# Editing a minibinder against Tar (HIV-1) RNA binding protein 1

The target was Tar (HIV-1) RNA binding protein 1 from Salvia divinorum, possibly a single domain of it.

Target sequence: MMEVPVESMKVFLEKKKQQGFAILGLEQTAHSIPLDQYNFPVKTVLVLGREKEGIPVEIIHKLDACIEIPQLGIVRSLNVHVSGALALWEYTRQQRQT

Starting binder: MILEITITPSDDEIEATIIDENGNTYTLRLEKDDGLVTLTFTEDDGNGTRTLEIVFTVDDFDFDFDFDDDEDRYLFLYFKILLFVMLQLLQ

Backbone model:
């Protein structure tokens, strides 16, 4: 049942939306916002995609926004879990500065 | 400064709780459920509760055919990295 994780994700995200969470994805898209320019809401879910496949289209349609890590000149792409750690750092930095 | 750190492991989750000198509580929790992995960071201070949840799916075929605890080992390492990041920011 290869669709079970996607369906579980849909249910999870719907529950979090009802709880007032903003739903974000870490994905480079035509409309993605650089991590250092995005103002995180206090209640935020950040969806990470699979390393090669990214975030499934069905899940992308449920996102309020997509965030990308700015290119660092010598770094073309980052491991998705490393990118998650960077997002935690920026989230925490923003929440402690407000 | 940090007054207390508590780590509570169980079958499908690990939680670390940090309390600072002002009584603020910071929690990092990793859970596996329904094919999802969630890492929940919560800060509870005088201004209310702030929550970031990082979520992704478990990939049954992402690195080998072994299907033993290699996935759990990666998740535990990731939890440790995030906990380290959290501790640095709170210091």
């Amino acid at each position: 049942m290869m669709e079970v994780p996607v369906e579980s994700m849909k249910v999870f995200l719907e529950k979090k939306k009802q709880q007032g969470f903003a739903i974000l994805g870490l994905e480079q898209t035509a409309h993605s916002i650089p991590l250092d320019q995005y103002n995180f809401p206090v209640k935020t879910v950040l969806v990470l995609g699979r390393e090669k496949e990214g975030i499934p289209v069905e899940i992308i349609h449920k996102l309020d926004a997509c965030i990308e890590i700015p290119q660092l000149g010598i770094v073309r792409s980052l491991n998705v879990h490393v990118s998650g750690a960077l997002a935690l750092w920026e989230y925490t930095r923003q929440q402690r500065q407000t | 400064m940090i007054l207390e750190i508590t780590i509570t492991p169980s079958d499908d989750e690990i939680e670390a709780t940090i309390i600072d000198e002002n009584g603020n509580t910071y929690t990092l929790r990793l859970e596996k459920d329904d094919g999802l992995v969630t890492l929940t960071f919560t800060e509870d201070d005088g201004n209310g509760t702030r929550t970031l949840e990082i979520v992704f799916t478990v990939d049954d075929f992402d690195f080998d055919f072994d299907f033993d605890d290699d996935e759990d080992r990666y998740l535990f390492l990731y939890f440790k990295i995030l906990l380290f990041v959290m501790l640095q920011l709170l210091q």

All structures and changes in binding described here were predicted by computation, not measured.

## The binder's helix and neighbouring strands

The first step made L36F + Y78R + L89F. Binder Leu36, in strand 4, lay against target Ser8, Met9 and Phe12. In the binder's helix, Tyr78 hydrogen-bonded to the backbone of target His81, and Leu89 touched target Trp89 and Thr92. The variant ranked far lower, leaving the start as the current lead. Both phenylalanines kept the old contacts, but Arg78 lost the hydrogen bond, and its charge may have suited that site poorly.

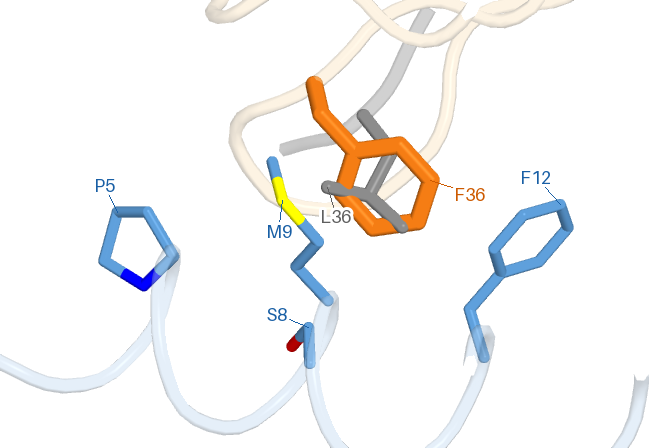
L36F beside target Pro5, Ser8, Met9 and Phe12, with the old side chain gray, the new one orange and target residues blue. Here and below, any dashes link polar atoms that lie close in one sampled model; only those that persist from model to model count as bonds in the text.

Next came T49I + R50S + F61L + M86V. Only binder Arg50, in strand 5, had steady contacts, with target Val42 and Gln95. This design ranked higher and became the current lead. Ser50 still touched Gln95, while Ile49, Leu61 and Val86 merely grazed the target, so the contacts did not explain the gain.

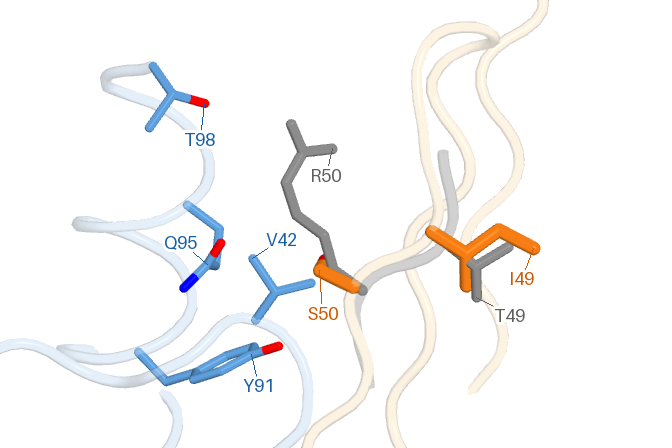
R50S and T49I near target Val42, Tyr91 and Gln95.

In G35E + D60V + L82E, binder loop residue Gly35 had brushed target Pro5, Asp60 had formed a salt bridge with target Arg50, and helical Leu82 had rested on target Ala85 and Leu88. The result ranked far lower and was dropped. No reliable complex was predicted, possibly because Glu82 brought charge into a nonpolar patch.

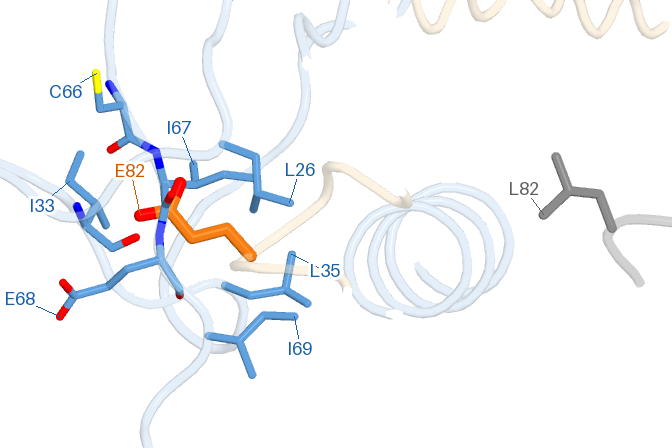
L82E overlaid on the earlier pose, with target Leu26, Ile33, Leu35 and Cys66 to Ile69.

G35E + L75V + F79Y paired the same loop edit with changes at two helix positions lacking steady target contact. It ranked lower. Glu35 hydrogen-bonded to target Ser8, but binder Asp34 lost its bonds to that serine, suggesting an unprofitable exchange.

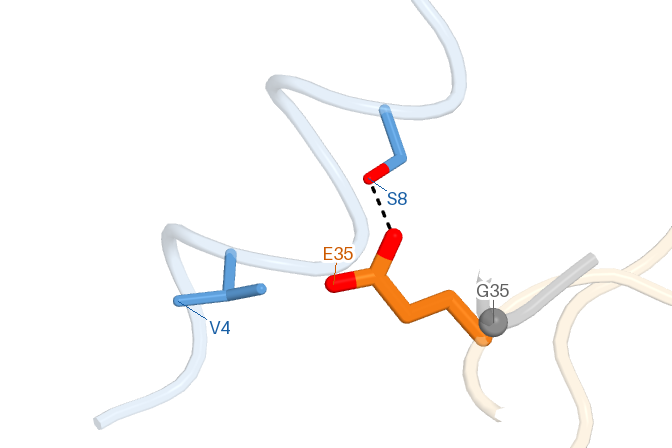
G35E beside target Val4 and Ser8.

## The pairing strand and the helix face

F41L + I54K + V55A + L89P altered binder Phe41, which lay on target Leu88, Tyr91 and Thr92; Ile54, on target Leu48; Val55, on target Met9, Phe12 and Val47; and Leu89, on target Trp89 and Thr92. The ranking fell far lower, with no dependable binding mode. Smaller side chains, a lysine in a nonpolar site and a helix-breaking proline could each have contributed.

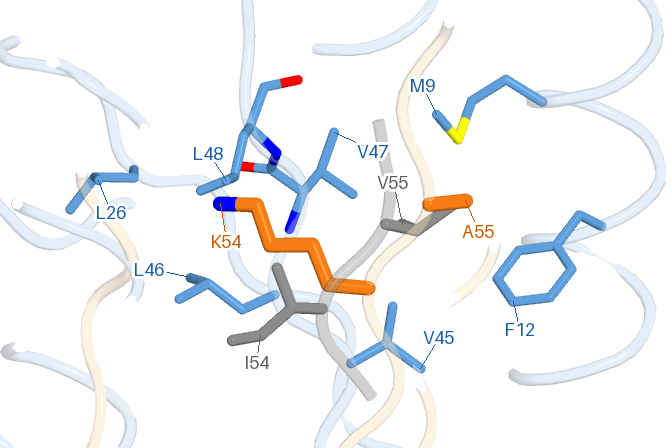
V55A and I54K overlaid on the earlier pose, near target Met9, Phe12, Val47 and Leu48.

The following step, T57P + Y78F + L82E, replaced binder Thr57, which touched target Pro5, along with Tyr78 at target His81 and Leu82 at target Ala85 and Leu88. It too ranked far lower, and its placement was uncertain. Glu82 was again a suspect, though proline may also have distorted the end of strand 5.

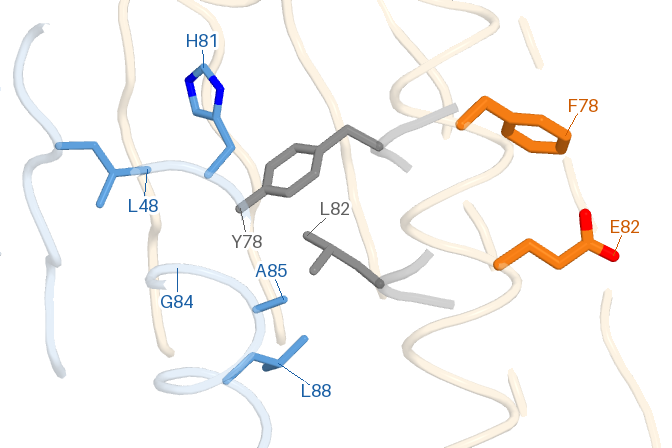
L82E and Y78F overlaid on the earlier pose, near target Leu48, His81, Ala85 and Leu88.

With E43I + Y74E + Y78F, the edits fell on binder Glu43, in strand 4 at the fringe of target Gln95 and Arg96, and on two helix tyrosines hydrogen-bonded to target His81. The design ranked higher and took over as the current lead. Ile43 met target Thr92, Glu74 only skimmed His81, and Phe78 touched both His81 and target Leu48. Added nonpolar packing plausibly outweighed the lost hydrogen bonds.

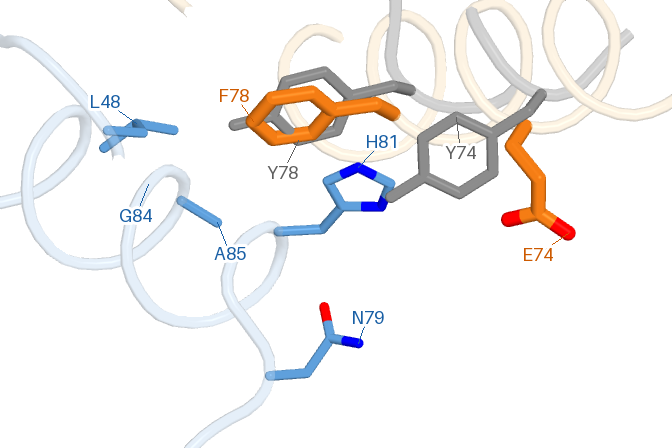
Y78F and Y74E near target Leu48, Asn79 and His81.

E74R + F78Y + V85P revisited the binder's two helix positions at target His81 and changed Val85, which rested on target Trp89. A lower ranking followed. Pro85 kept that contact but may have strained the helix, and Tyr78 no longer reached target Leu48.

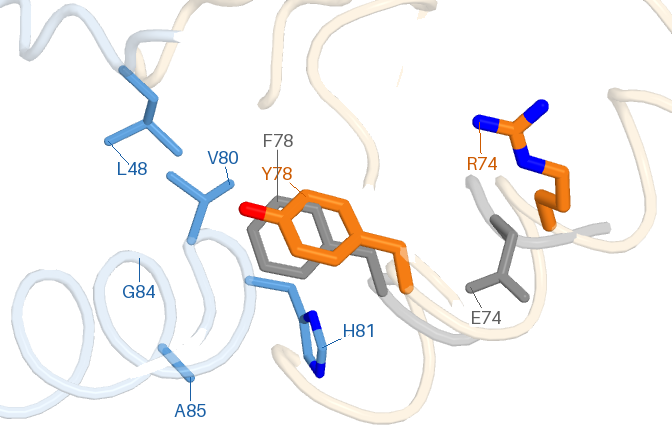
F78Y and E74R near target Leu48, Val80 and His81.

I54V + V55Y + L89I kept its three sites hydrophobic. Binder Ile54 had touched target Leu48, Val55 target Met9, Phe12 and Val47, and Leu89 target Trp89 and Thr92. The variant ranked far lower. Backbone pairing with target Leu46 and Leu48 survived, but Tyr55 traded Met9 and Val47 for Val45, suggesting that the ring was too large for the valine's niche.

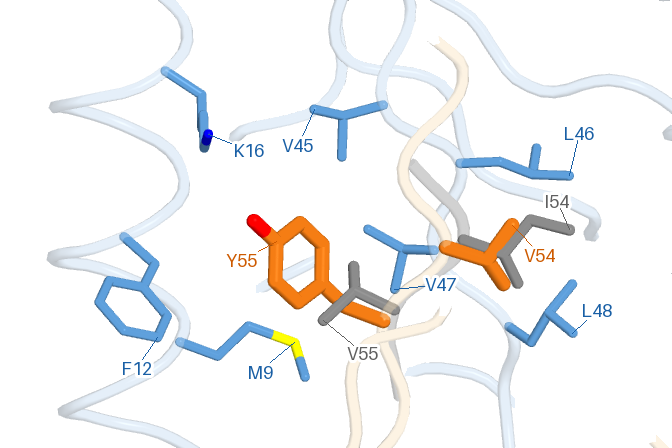
V55Y and I54V near target Met9, Phe12 and Val45 to Leu48.

Before S50R + L52K + D59Q + L82F, binder Ser50 hydrogen-bonded to target Gln95, and Leu52 sat among target Thr44, Leu88 and Tyr91. Binder Asp59 paired with target Arg50, and Leu82 covered target Ala85 and Leu88. The edited binder ranked far lower and could not be placed with confidence. Burying Lys52 was a likely cost, perhaps compounded by the lost salt bridge and bulkier Phe82.

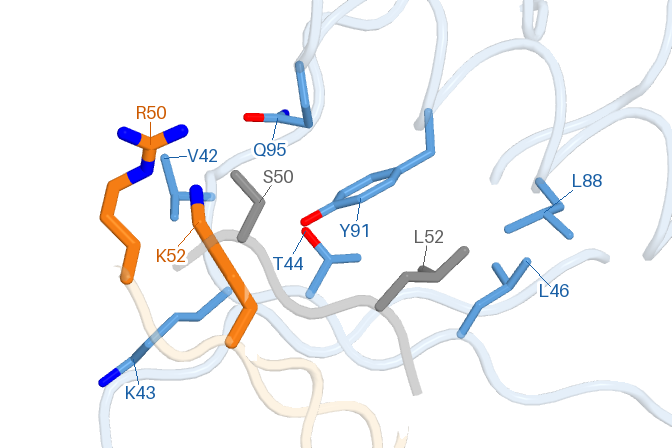
L52K and S50R overlaid on the earlier pose, near target Thr44, Leu88, Tyr91 and Gln95.

G35A + F78Q + L90K changed binder Gly35, beside target Pro5; Phe78, against target Leu48 and His81; and Leu90, against target Arg96. This combination ranked far lower. The binder shifted, Gln78 found no steady partner, and binder Val85 left target Trp89. Losing the nonpolar ring may have loosened the helix.

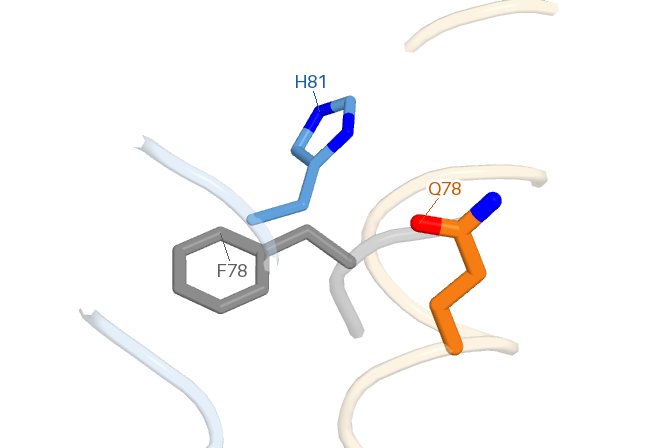
F78Q near target His81, with the old binder overlaid on the new pose.

## The edges of the interface

L36I + I49L + D59S involved binder Leu36 on target Ser8, Met9 and Phe12, Ile49 glancing off target Val42, and Asp59 with its salt bridge to target Arg50. It ranked about level, so the current lead stayed. Ile36 kept the leucine's partners and Ser59 hardly reached Arg50, suggesting that this salt bridge was dispensable.

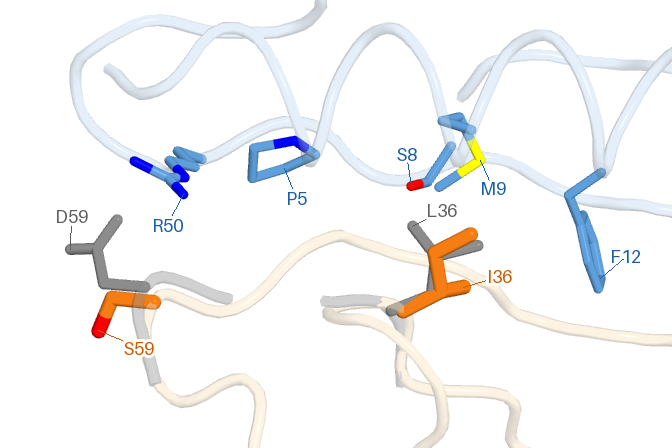
L36I and D59S near target Ser8, Met9, Phe12 and Arg50.

S50R + E53S + F78L replaced binder Ser50 at target Tyr91 and Gln95, Glu53 in a salt bridge with target Lys16, and Phe78 at target Leu48 and His81. Again the ranking was essentially unchanged, and the edits were not kept. Arg50 bonded to Gln95, Ser53 preserved the backbone pairing, and Leu78 touched target Val80 and His81. Those contacts apparently sufficed without the salt bridge.

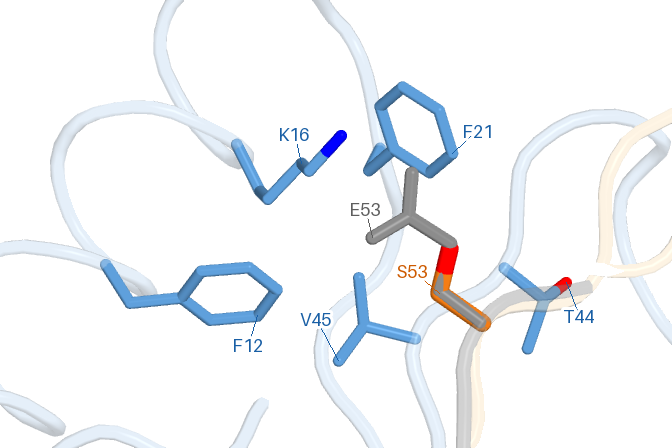
E53S near target Phe12, Lys16, Phe21, Thr44 and Val45.

For M1S + D60V + L89F, binder Met1 and, by this stage, Asp60 had no steady target contact, while Leu89 lay on target Trp89 and Thr92. The design ranked higher, and all three edits entered the current lead. Val60 settled against target Gly49, Arg50 and Val80, and Phe89 extended to target Arg93. Either added contact may have helped. Both edits had appeared in poorly ranked variants, where their companions may have masked them.

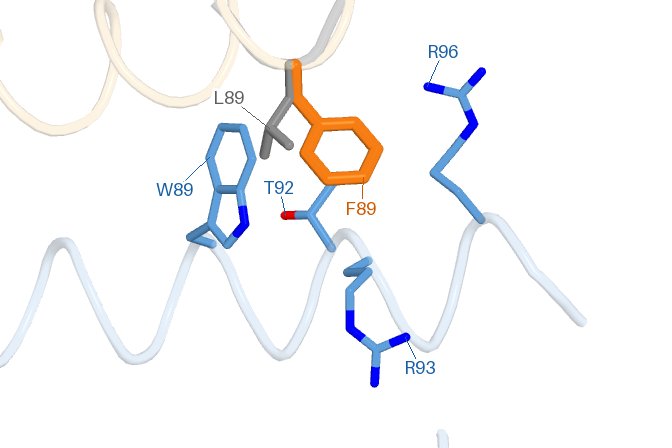
L89F beside target Trp89, Thr92, Arg93 and Arg96.

## The loops and the nonpolar centre

T57Y + F65Y + V85E + L90I edited binder Thr57 on target Pro5, Val85 on target Leu88 and Trp89, and two marginal contacts, Phe65 and Leu90. The outcome was a far lower ranking. Although Tyr57 spread onto target Val6, Met9, Arg50 and Pro56, Glu85 scarcely touched Trp89. Charge on the helix face may have cost more than the tyrosine added.

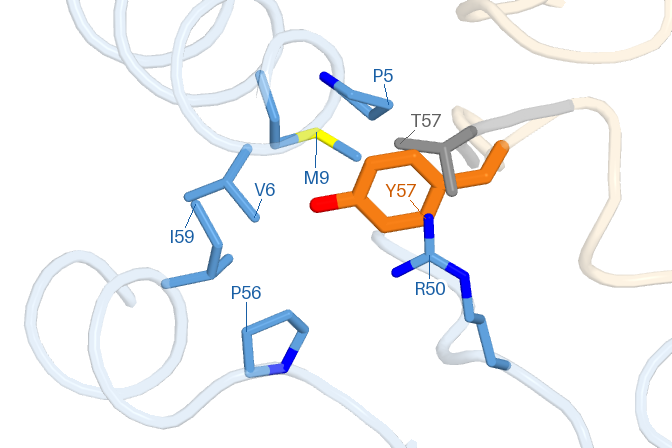
T57Y among target Pro5, Val6, Met9, Arg50 and Pro56.

In G35E + L82E + V85A, binder Gly35 had no steady partner, whereas Leu82 and Val85 together covered target Ala85, Leu88 and Trp89. The variant ranked far lower. The binder moved, Glu82 lost steady contact and Ala85 only brushed the tryptophan, consistent with a need for substantial nonpolar side chains here.

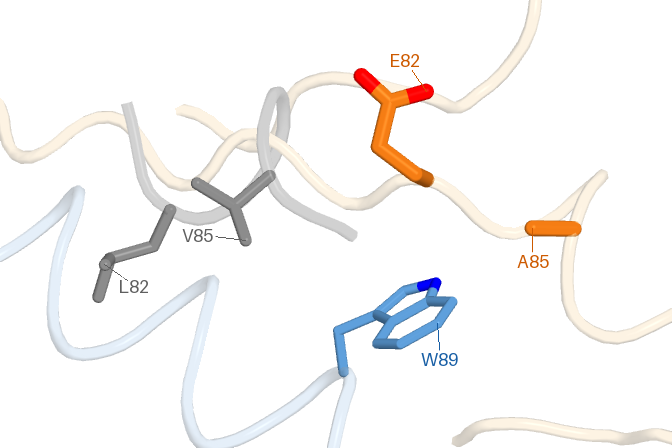
L82E and V85A near target Trp89, with the old binder overlaid on the new pose.

T25I + V58A + V60E + F78Y changed two binder residues without steady contacts, plus Val60 at target Gly49, Arg50 and Val80, and Phe78 at target Leu48, Val80, His81 and Gly84. It ranked lower. Glu60 gained a salt bridge to Arg50 but approached the like charge of target Glu51. Tyr78 gained hydrogen bonds but left Leu48. Polar bonds seemed a poor substitute for packing.

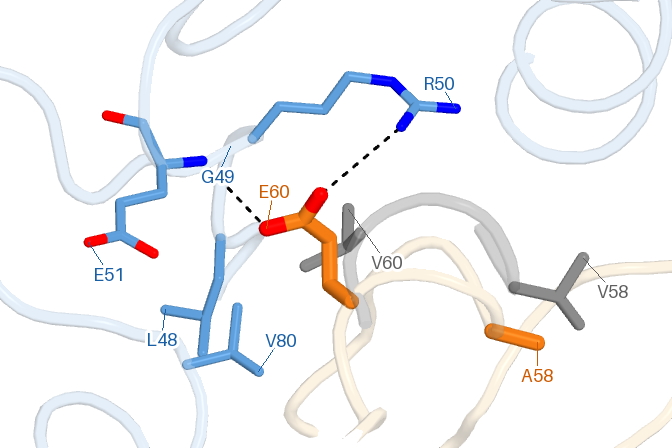
V60E and V58A near target Gly49, Arg50, Glu51 and Val80.

L36F + L52F + D62W + V85M enlarged binder Leu36 (on target Ser8, Met9 and Phe12), Leu52 (on target Thr44, Leu88 and Tyr91), Asp62 (paired with target Arg50) and Val85 (on target Leu88 and Trp89). The design ranked far lower. Phe52 and Met85 touched more of the target, but Phe36 left Ser8 and Trp62 made no steady contact. Crowding or the lost salt bridge may have been responsible.

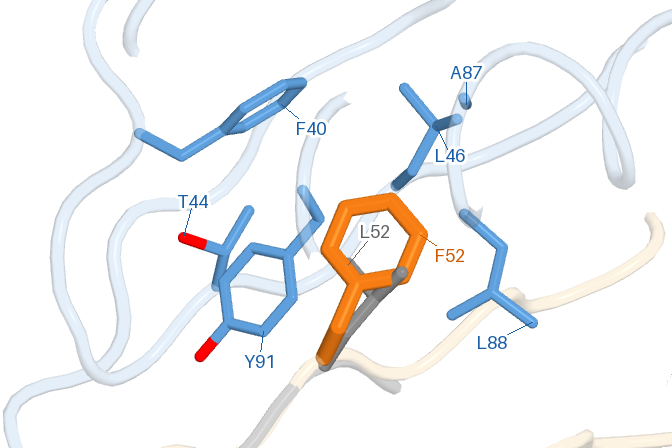
L52F among target Phe40, Thr44, Leu46, Ala87, Leu88 and Tyr91.

T51W + D59E + D62S changed binder Thr51, which touched target Phe21 and paired its backbone with target Val42 and Thr44, and two loop aspartates bridged to target Arg50. This step ranked far lower and yielded no trustworthy complex. Tryptophan may have obstructed strand pairing, though the loop edits could also have mattered.

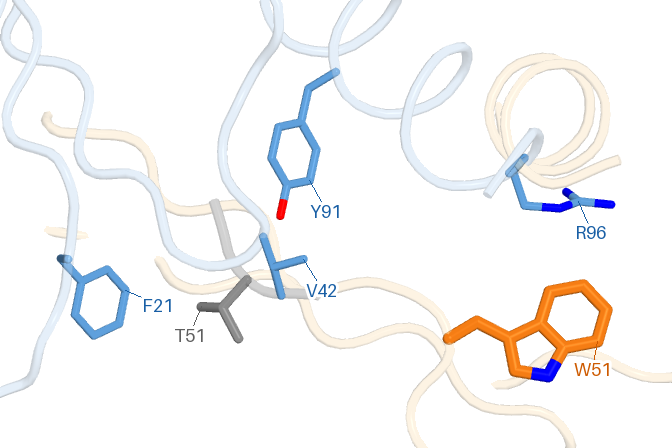
T51W overlaid on the earlier pose, near target Phe21, Val42, Tyr91 and Arg96.

## The complete interface

The best design carried T49I + R50S + F61L + M86V, E43I + Y74E + Y78F and M1S + D60V + L89F. It ranked far higher than the start, with a confidently predicted interface.

Final binder: SILEITITPSDDEIEATIIDENGNTYTLRLEKDDGLVTLTFTIDDGNGISTLEIVFTVDVLDFDFDFDDDEDRELFLFFKILLFVVLQFLQ

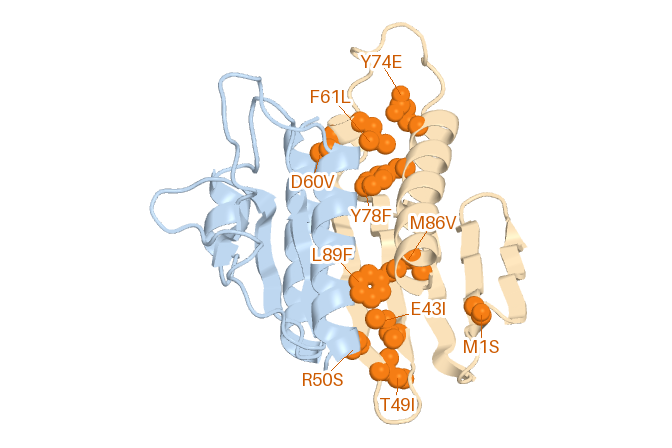
The final complex, with the target pale blue, the binder pale orange and changed side chains as orange spheres.

Because every step combined edits, preferences at single positions remained inferences. The predictions favored a binder strand whose Thr51, Glu53 and Val55 paired by backbone with target Val42, Thr44, Leu46 and Leu48. Around it they favored modest nonpolar side chains: Leu or Ile at binder position 36 and Val55 facing target Met9 and Phe12, Leu52 facing target Leu88 and Tyr91, Ile54 on target Leu48, and Val60 beside target Val80.

On the binder's helix, they favored Phe or Leu at position 78 against target His81, Leu82 and Val85 over target Ala85, Leu88 and Trp89, and Phe or Leu at position 89. Salt bridges from binder Glu53 and Asp59 appeared optional. Variants with charge at binder positions 52, 54, 78, 82 or 85, large rings at 36, 51, 52 or 55, or proline in the helix or pairing strand all ranked lower, even when they added contacts.